Side-chain substitutions in a minibinder for 5-hydroxyisourate hydrolase

The starting design is a 73-residue, four-helix minibinder that lies across strands and loops of 5-hydroxyisourate hydrolase from Ridgeia piscesae. All structures and changes in binding described here come from computation, and none has been checked by experiment.

Target sequence: MANADRLRLLKGHLQTQPTMASGSPLTTHVLDTAQGHPAQNLPITLFRQTAPAQWQQLSSGTTNADGRCPNIISRSEFVNGRYKLTFDTGAYFRQNNQAGFYPYVDVVFEISDPGVHYHVPLLLSPFGYSTYRGS

Starting binder sequence: QEEKEKFEKLIEKFASFLKKRLEKNPELYGDFIKTEEDFEKIAEDMKKQEPNMEKFFGSAEEFDKYLEKIYNQ

The binder surrounds the target's loop residue F127 with F14, M46, M53, F56, F57, F63 and Y66. From its second helix, F32 lies against target H29, V30, L31, P121 and L123, and D31 forms a salt bridge with target R68. Its third helix hydrogen-bonds to target Y102, Y129, S130 and T131. Each variant alters one binder residue in the incumbent, the best design so far, and is compared with it.

The first substitution, F56Y, adds a hydroxyl to a third-helix ring that nestles among target A99, G100, F101, P126 and F127. With this modification, predicted affinity falls sharply. No reliable bound arrangement emerges, perhaps because this largely nonpolar site has little room for a hydroxyl and no good partner for it.

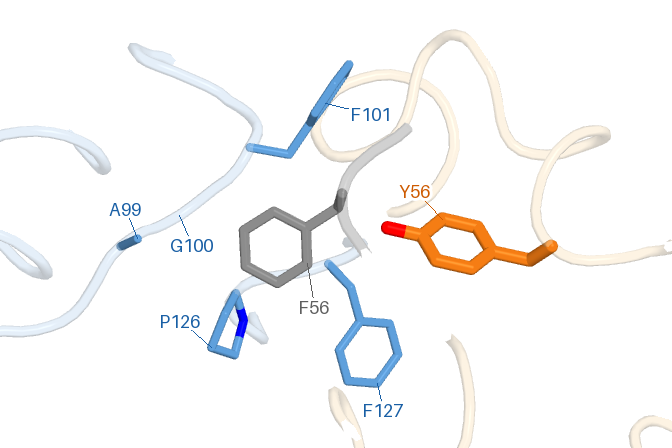
F56Y overlaid on the incumbent's pose near target A99, G100, F101, P126 and F127, with the old side chain gray, the new one orange and target residues blue. Only one of the repeated predictions is pictured each time, with dashes for its possible hydrogen bonds; the text goes by what most predictions agree on, which may be fewer bonds.

L18M replaces a first-helix leucine that touches target T33. The predicted effect is a large reduction in binding, and the variant cannot be placed with confidence. Methionine is similarly hydrophobic but unbranched and more flexible, so it may hold this edge of the interface less firmly.

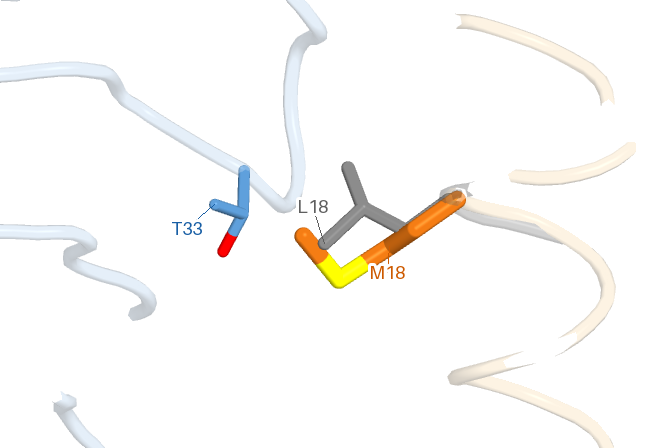
L18M overlaid on the incumbent's pose beside target T33.

K55E reverses the charge of a third-helix residue that rests against target F101. In silico, it should lower affinity considerably, and the binding mode becomes uncertain. Lysine can lay its long hydrocarbon stem along an aromatic ring, which the shorter, negatively charged glutamate probably does less well.

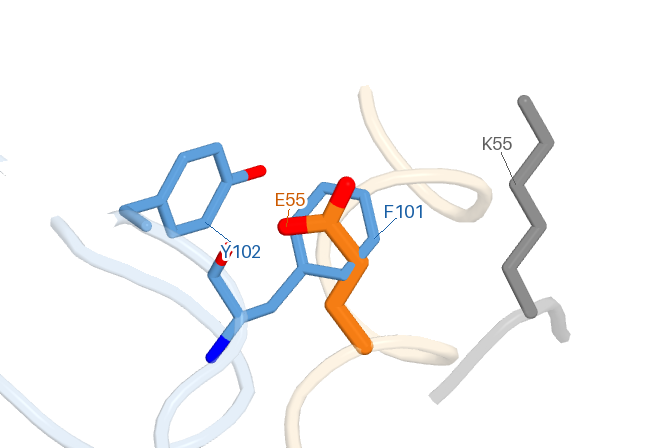
K55E overlaid on the incumbent's pose near target F101 and Y102.

K41F puts an aromatic ring in the third helix, where lysine hydrogen-bonds to the backbone of target T131. The modified binder's computed affinity drops steeply, with no dependable pose. A phenylalanine side chain cannot donate that hydrogen bond, which may account for the loss.

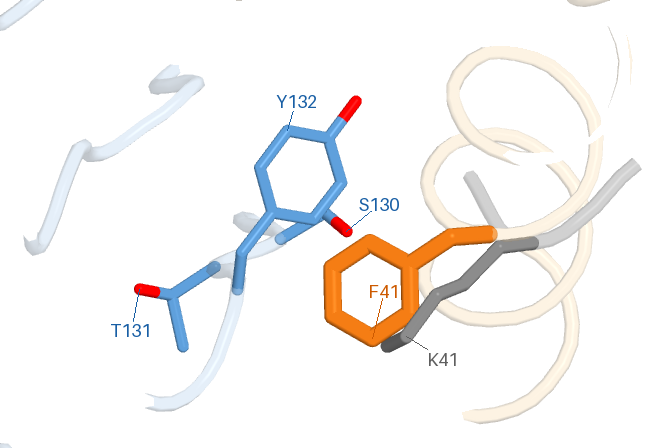
K41F overlaid on the incumbent's pose near target S130, T131 and Y132.

F56W enlarges the ring that sits between the target's A99–F101 loop and its P126 and F127. The prediction is much weaker binding, again without a settled complex. Tyrosine and tryptophan both add bulk and a polar group, so the site seems closely fitted to phenylalanine.

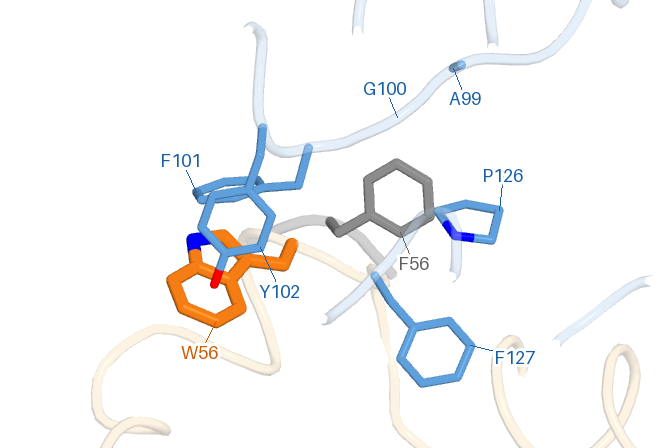
F56W overlaid on the incumbent's pose near target A99–Y102, P126 and F127.

Q49V changes a third-helix glutamine that lies against target Y129 and hydrogen-bonds both to its backbone and to target Y102. In silico, affinity should decline markedly, and no trustworthy pose is found. Valine lacks the reach and the amide needed to link these two parts of the target, and it is also less favorable in a helix.

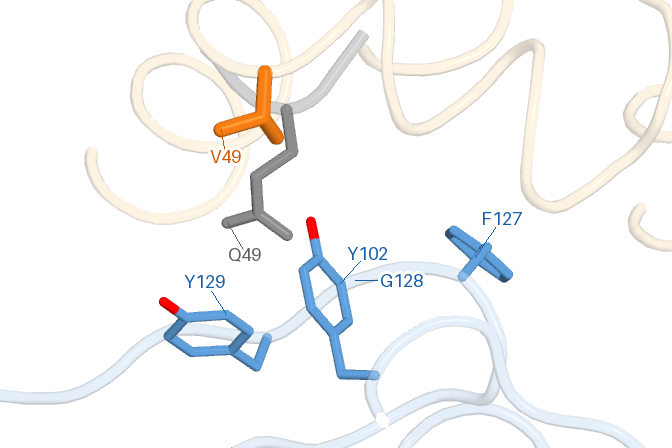
Q49V overlaid on the incumbent's pose near target Y102 and F127–Y129.

D45L substitutes a hydrophobic side chain for a third-helix aspartate that touches and hydrogen-bonds to target S130. After this change, predicted affinity is far lower and the binder's position is unresolved. Leucine has a similar branched outline, which suggests that shape cannot make up for losing the carboxylate.

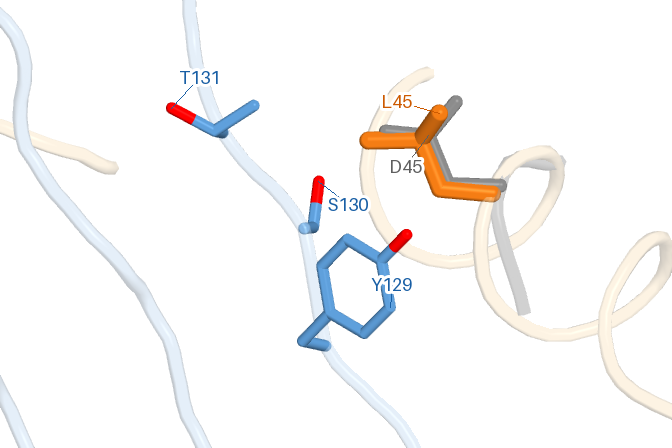
D45L overlaid on the incumbent's pose near target Y129, S130 and T131.

K55N places a short, neutral amide where lysine meets target F101. It is predicted to reduce binding greatly and yields no convincing complex. An introduced negative charge therefore cannot explain both results at position 55. The likelier common cause is the loss of lysine's length, its positive charge or both.

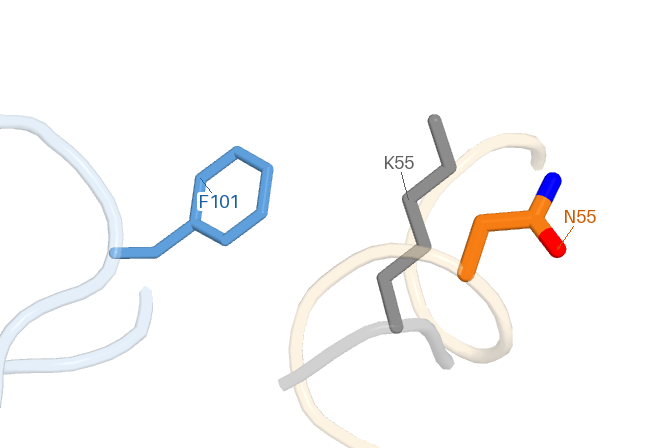
K55N overlaid on the incumbent's pose beside target F101.

M46R brings a charge into the third helix at one of the residues surrounding target F127. In silico, it should weaken affinity substantially. The arginine hydrogen-bonds to the backbone of target L123 and Y129 and lies against target G128 and Y129, but it no longer touches F127, and binder Q49 loses its bond to target Y102. The new bonds probably fail to repay the cost of burying a charge and disturbing neighboring contacts.

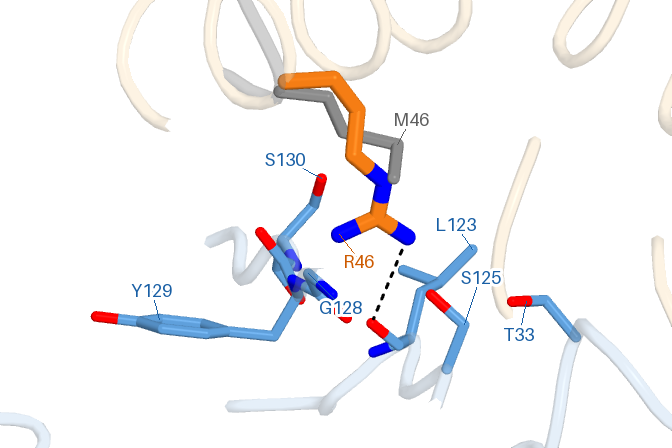
M46R with the incumbent overlaid on the variant's pose, near target L123, S125 and G128–S130.

D38F replaces a third-helix aspartate that only grazes target Y132. The binder so modified has a much lower computed affinity and no well-defined pose. So faint a contact does not explain the result, though an aspartate early in a helix can help stabilize the binder's own fold.

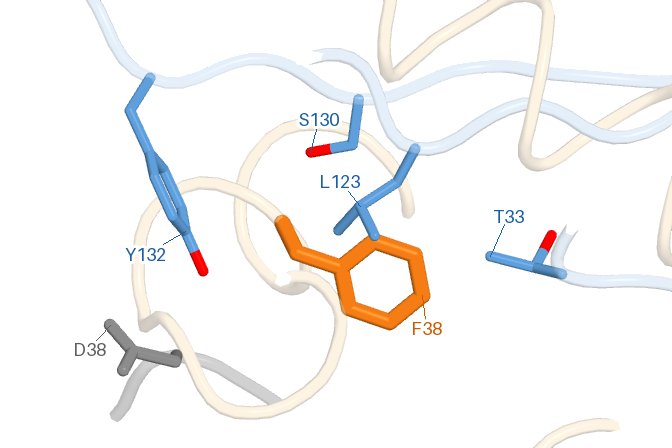
D38F overlaid on the incumbent's pose near target T33, L123, S130 and Y132.

S16E changes a first-helix serine that has no consistent contact with the target. The prediction is enhanced binding, and this variant becomes the incumbent. The glutamate makes no consistent contact either. Elsewhere, binder L67 comes to touch target F127, while binder R21 loses its hydrogen bond to the backbone of target A34. The benefit is presumably indirect: glutamate favors a helix more than serine does and might pair with nearby binder lysines.

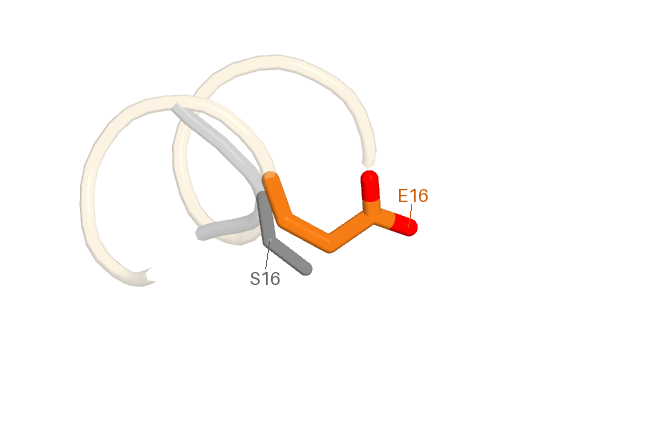
S16E with the previous binder overlaid on the variant's pose, and no target residue close enough to be drawn.

I70V, made with E16 in place, removes one methyl group from a fourth-helix residue that touches target A34. In silico, it should raise affinity, and the new incumbent carries both substitutions. Valine keeps the A34 contact, binder Y71 gains a hydrogen bond to target T33, and binder M46 now meets target G128 and Y129. In exchange, binder F14 leaves target T33, binder I42 leaves target S130, and binder D31 loses its hydrogen bond to target H29. The smaller side chain may let the fourth helix settle more favorably against the target loop.

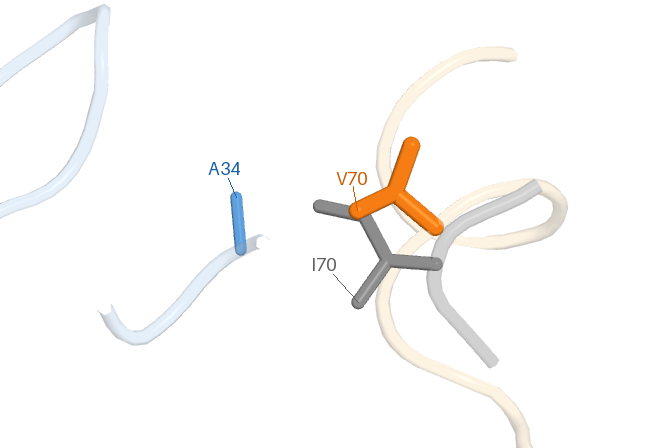
I70V beside target A34.

M53I introduces branching in a third-helix residue that presses against target F127. With this modification, predicted affinity falls a long way, and no reliable pose remains. Isoleucine branches next to the backbone and may be unable to follow the path that methionine takes to the ring.

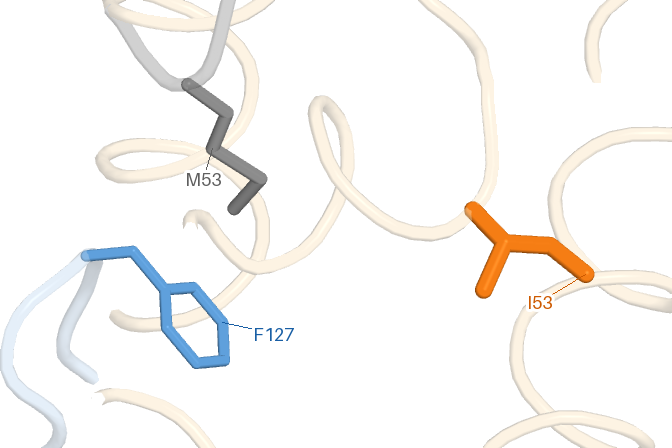
M53I overlaid on the incumbent's pose beside target F127.

L67I moves a branch point in the fourth helix, at a leucine with no steady target contact in the current incumbent. The predicted effect is a severe reduction in binding, with the complex poorly defined. Direct contacts offer no explanation, but the change might upset the binder's own packing near target F127.

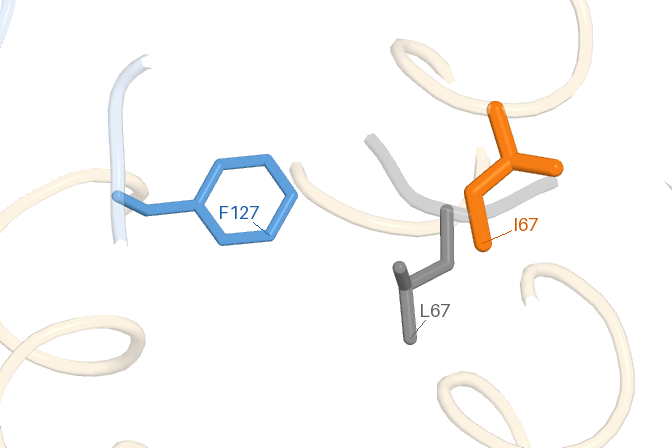
L67I near target F127.

D31E lengthens the second-helix acid that touches target H29 and forms the salt bridge with target R68. In silico, affinity should stay about the same, so the incumbent is retained. Glutamate preserves both interactions and adds a hydrogen bond to H29, while binder Q49 gains contact with target G128. The site appears to accept either length of acid, and the extra contacts bring no clear predicted gain.

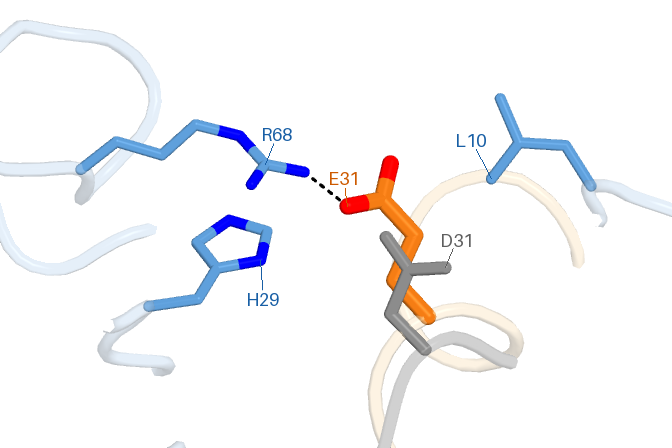
D31E near target L10, H29 and R68.

F56W is now tested with E16 and V70 present, the phenylalanine still lying among target A99, G100, F101, P126 and F127. Computed affinity again drops heavily, and no credible pose is obtained. The two adopted substitutions apparently do nothing to make this site more accommodating.

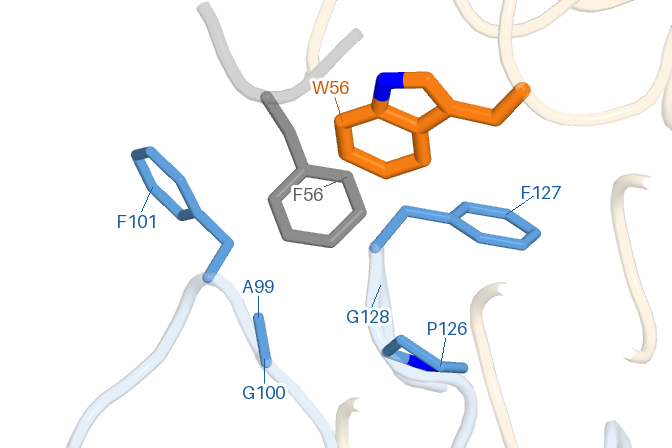
F56W overlaid on the incumbent's pose near target A99–F101 and P126–G128.

Y29F removes the hydroxyl from a second-helix ring that rests on target L31. The prediction is far weaker binding, with no secure placement. Phenylalanine could in principle make the same contact, so the cause is unclear. The tyrosine hydrogen-bonds to the backbone of target G36 in the starting design, but that bond is not evident in the incumbent.

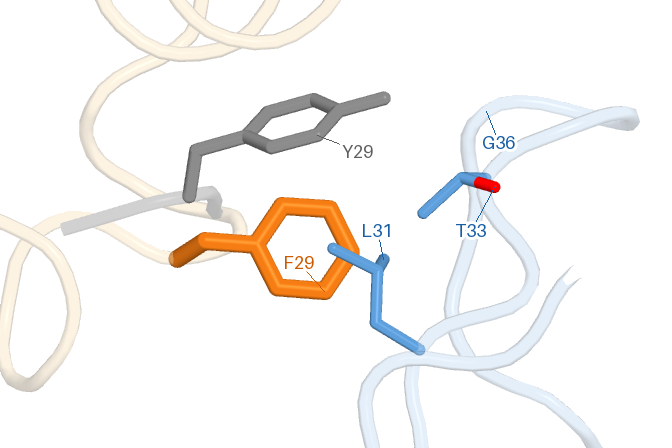
Y29F overlaid on the incumbent's pose near target L31, T33 and G36.

D45A trims to a methyl group the aspartate that hydrogen-bonds to target S130. In silico, it should lower affinity greatly, and the binding mode is left in doubt. Alanine is small and suits a helix, so the result points to the missing polar interaction more than to crowding.

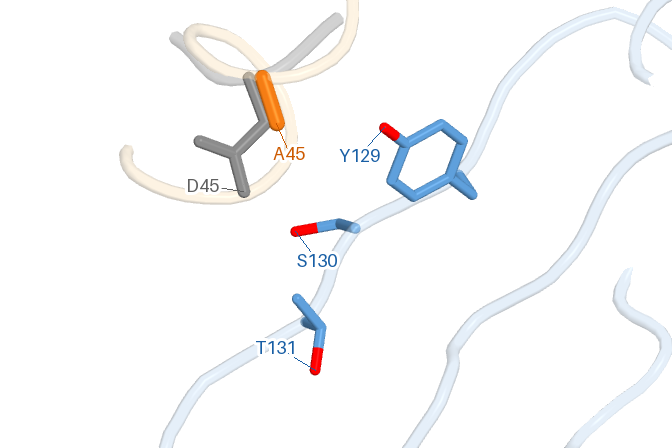
D45A overlaid on the incumbent's pose near target Y129, S130 and T131.

D45Q offers target S130 a longer, neutral side chain in place of the aspartate that bonds to it. The modified binder's predicted affinity falls sharply, without a confident complex. Glutamine can form hydrogen bonds, yet it fares poorly like leucine and alanine, which suggests that the position needs aspartate's charge, its short reach or both.

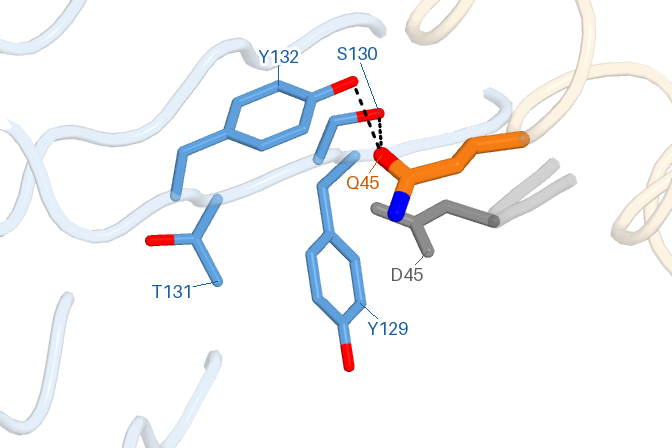
D45Q near target Y129, S130, T131 and Y132.

The best design overall combines S16E and I70V. Its interface is modelled with confidence, and it is predicted to bind far better than the starting design.

Final binder sequence: QEEKEKFEKLIEKFAEFLKKRLEKNPELYGDFIKTEEDFEKIAEDMKKQEPNMEKFFGSAEEFDKYLEKVYNQ

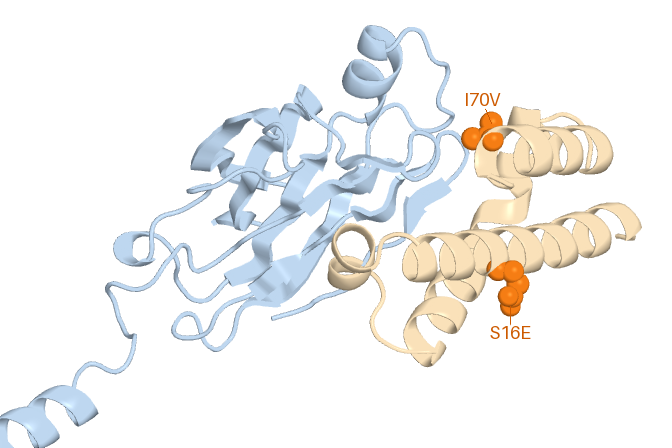
The final complex, with the target pale blue, the binder pale orange and the side chains that differ from the start, E16 and V70, as orange spheres.

The predictions favor a binder that encloses target F127 in hydrophobic side chains, supplied here by F14, M53, F56, F57, F63, Y66 and Y71. Binder position 56 prefers phenylalanine to larger rings, position 53 prefers methionine to isoleucine, and position 46 prefers methionine to arginine. A second nonpolar patch, around target L31 and L123, is covered by binder L28, Y29, F32, I33 and I42, with tyrosine favored over phenylalanine at 29.

Around these patches, the predictions favor specific partners: binder D45 for target S130, binder Q49 for target Y102 and the Y129 backbone, binder K55 alongside target F101, and either aspartate or glutamate at binder position 31 for target R68. At the target's T33–A34 loop, they favor leucine at binder position 18 and the smaller valine at 70, with Y71 supplying hydrogen bonds. Away from the interface, glutamate is favored over serine at binder position 16. The changes to avoid are added bulk or charge in the hydrophobic cluster, loss of the third helix's polar side chains, including D38 and K41, and even conservative-looking swaps such as L67I. Because most unfavorable variants give no reliable structure, these preferences are better supported than the mechanisms proposed for them.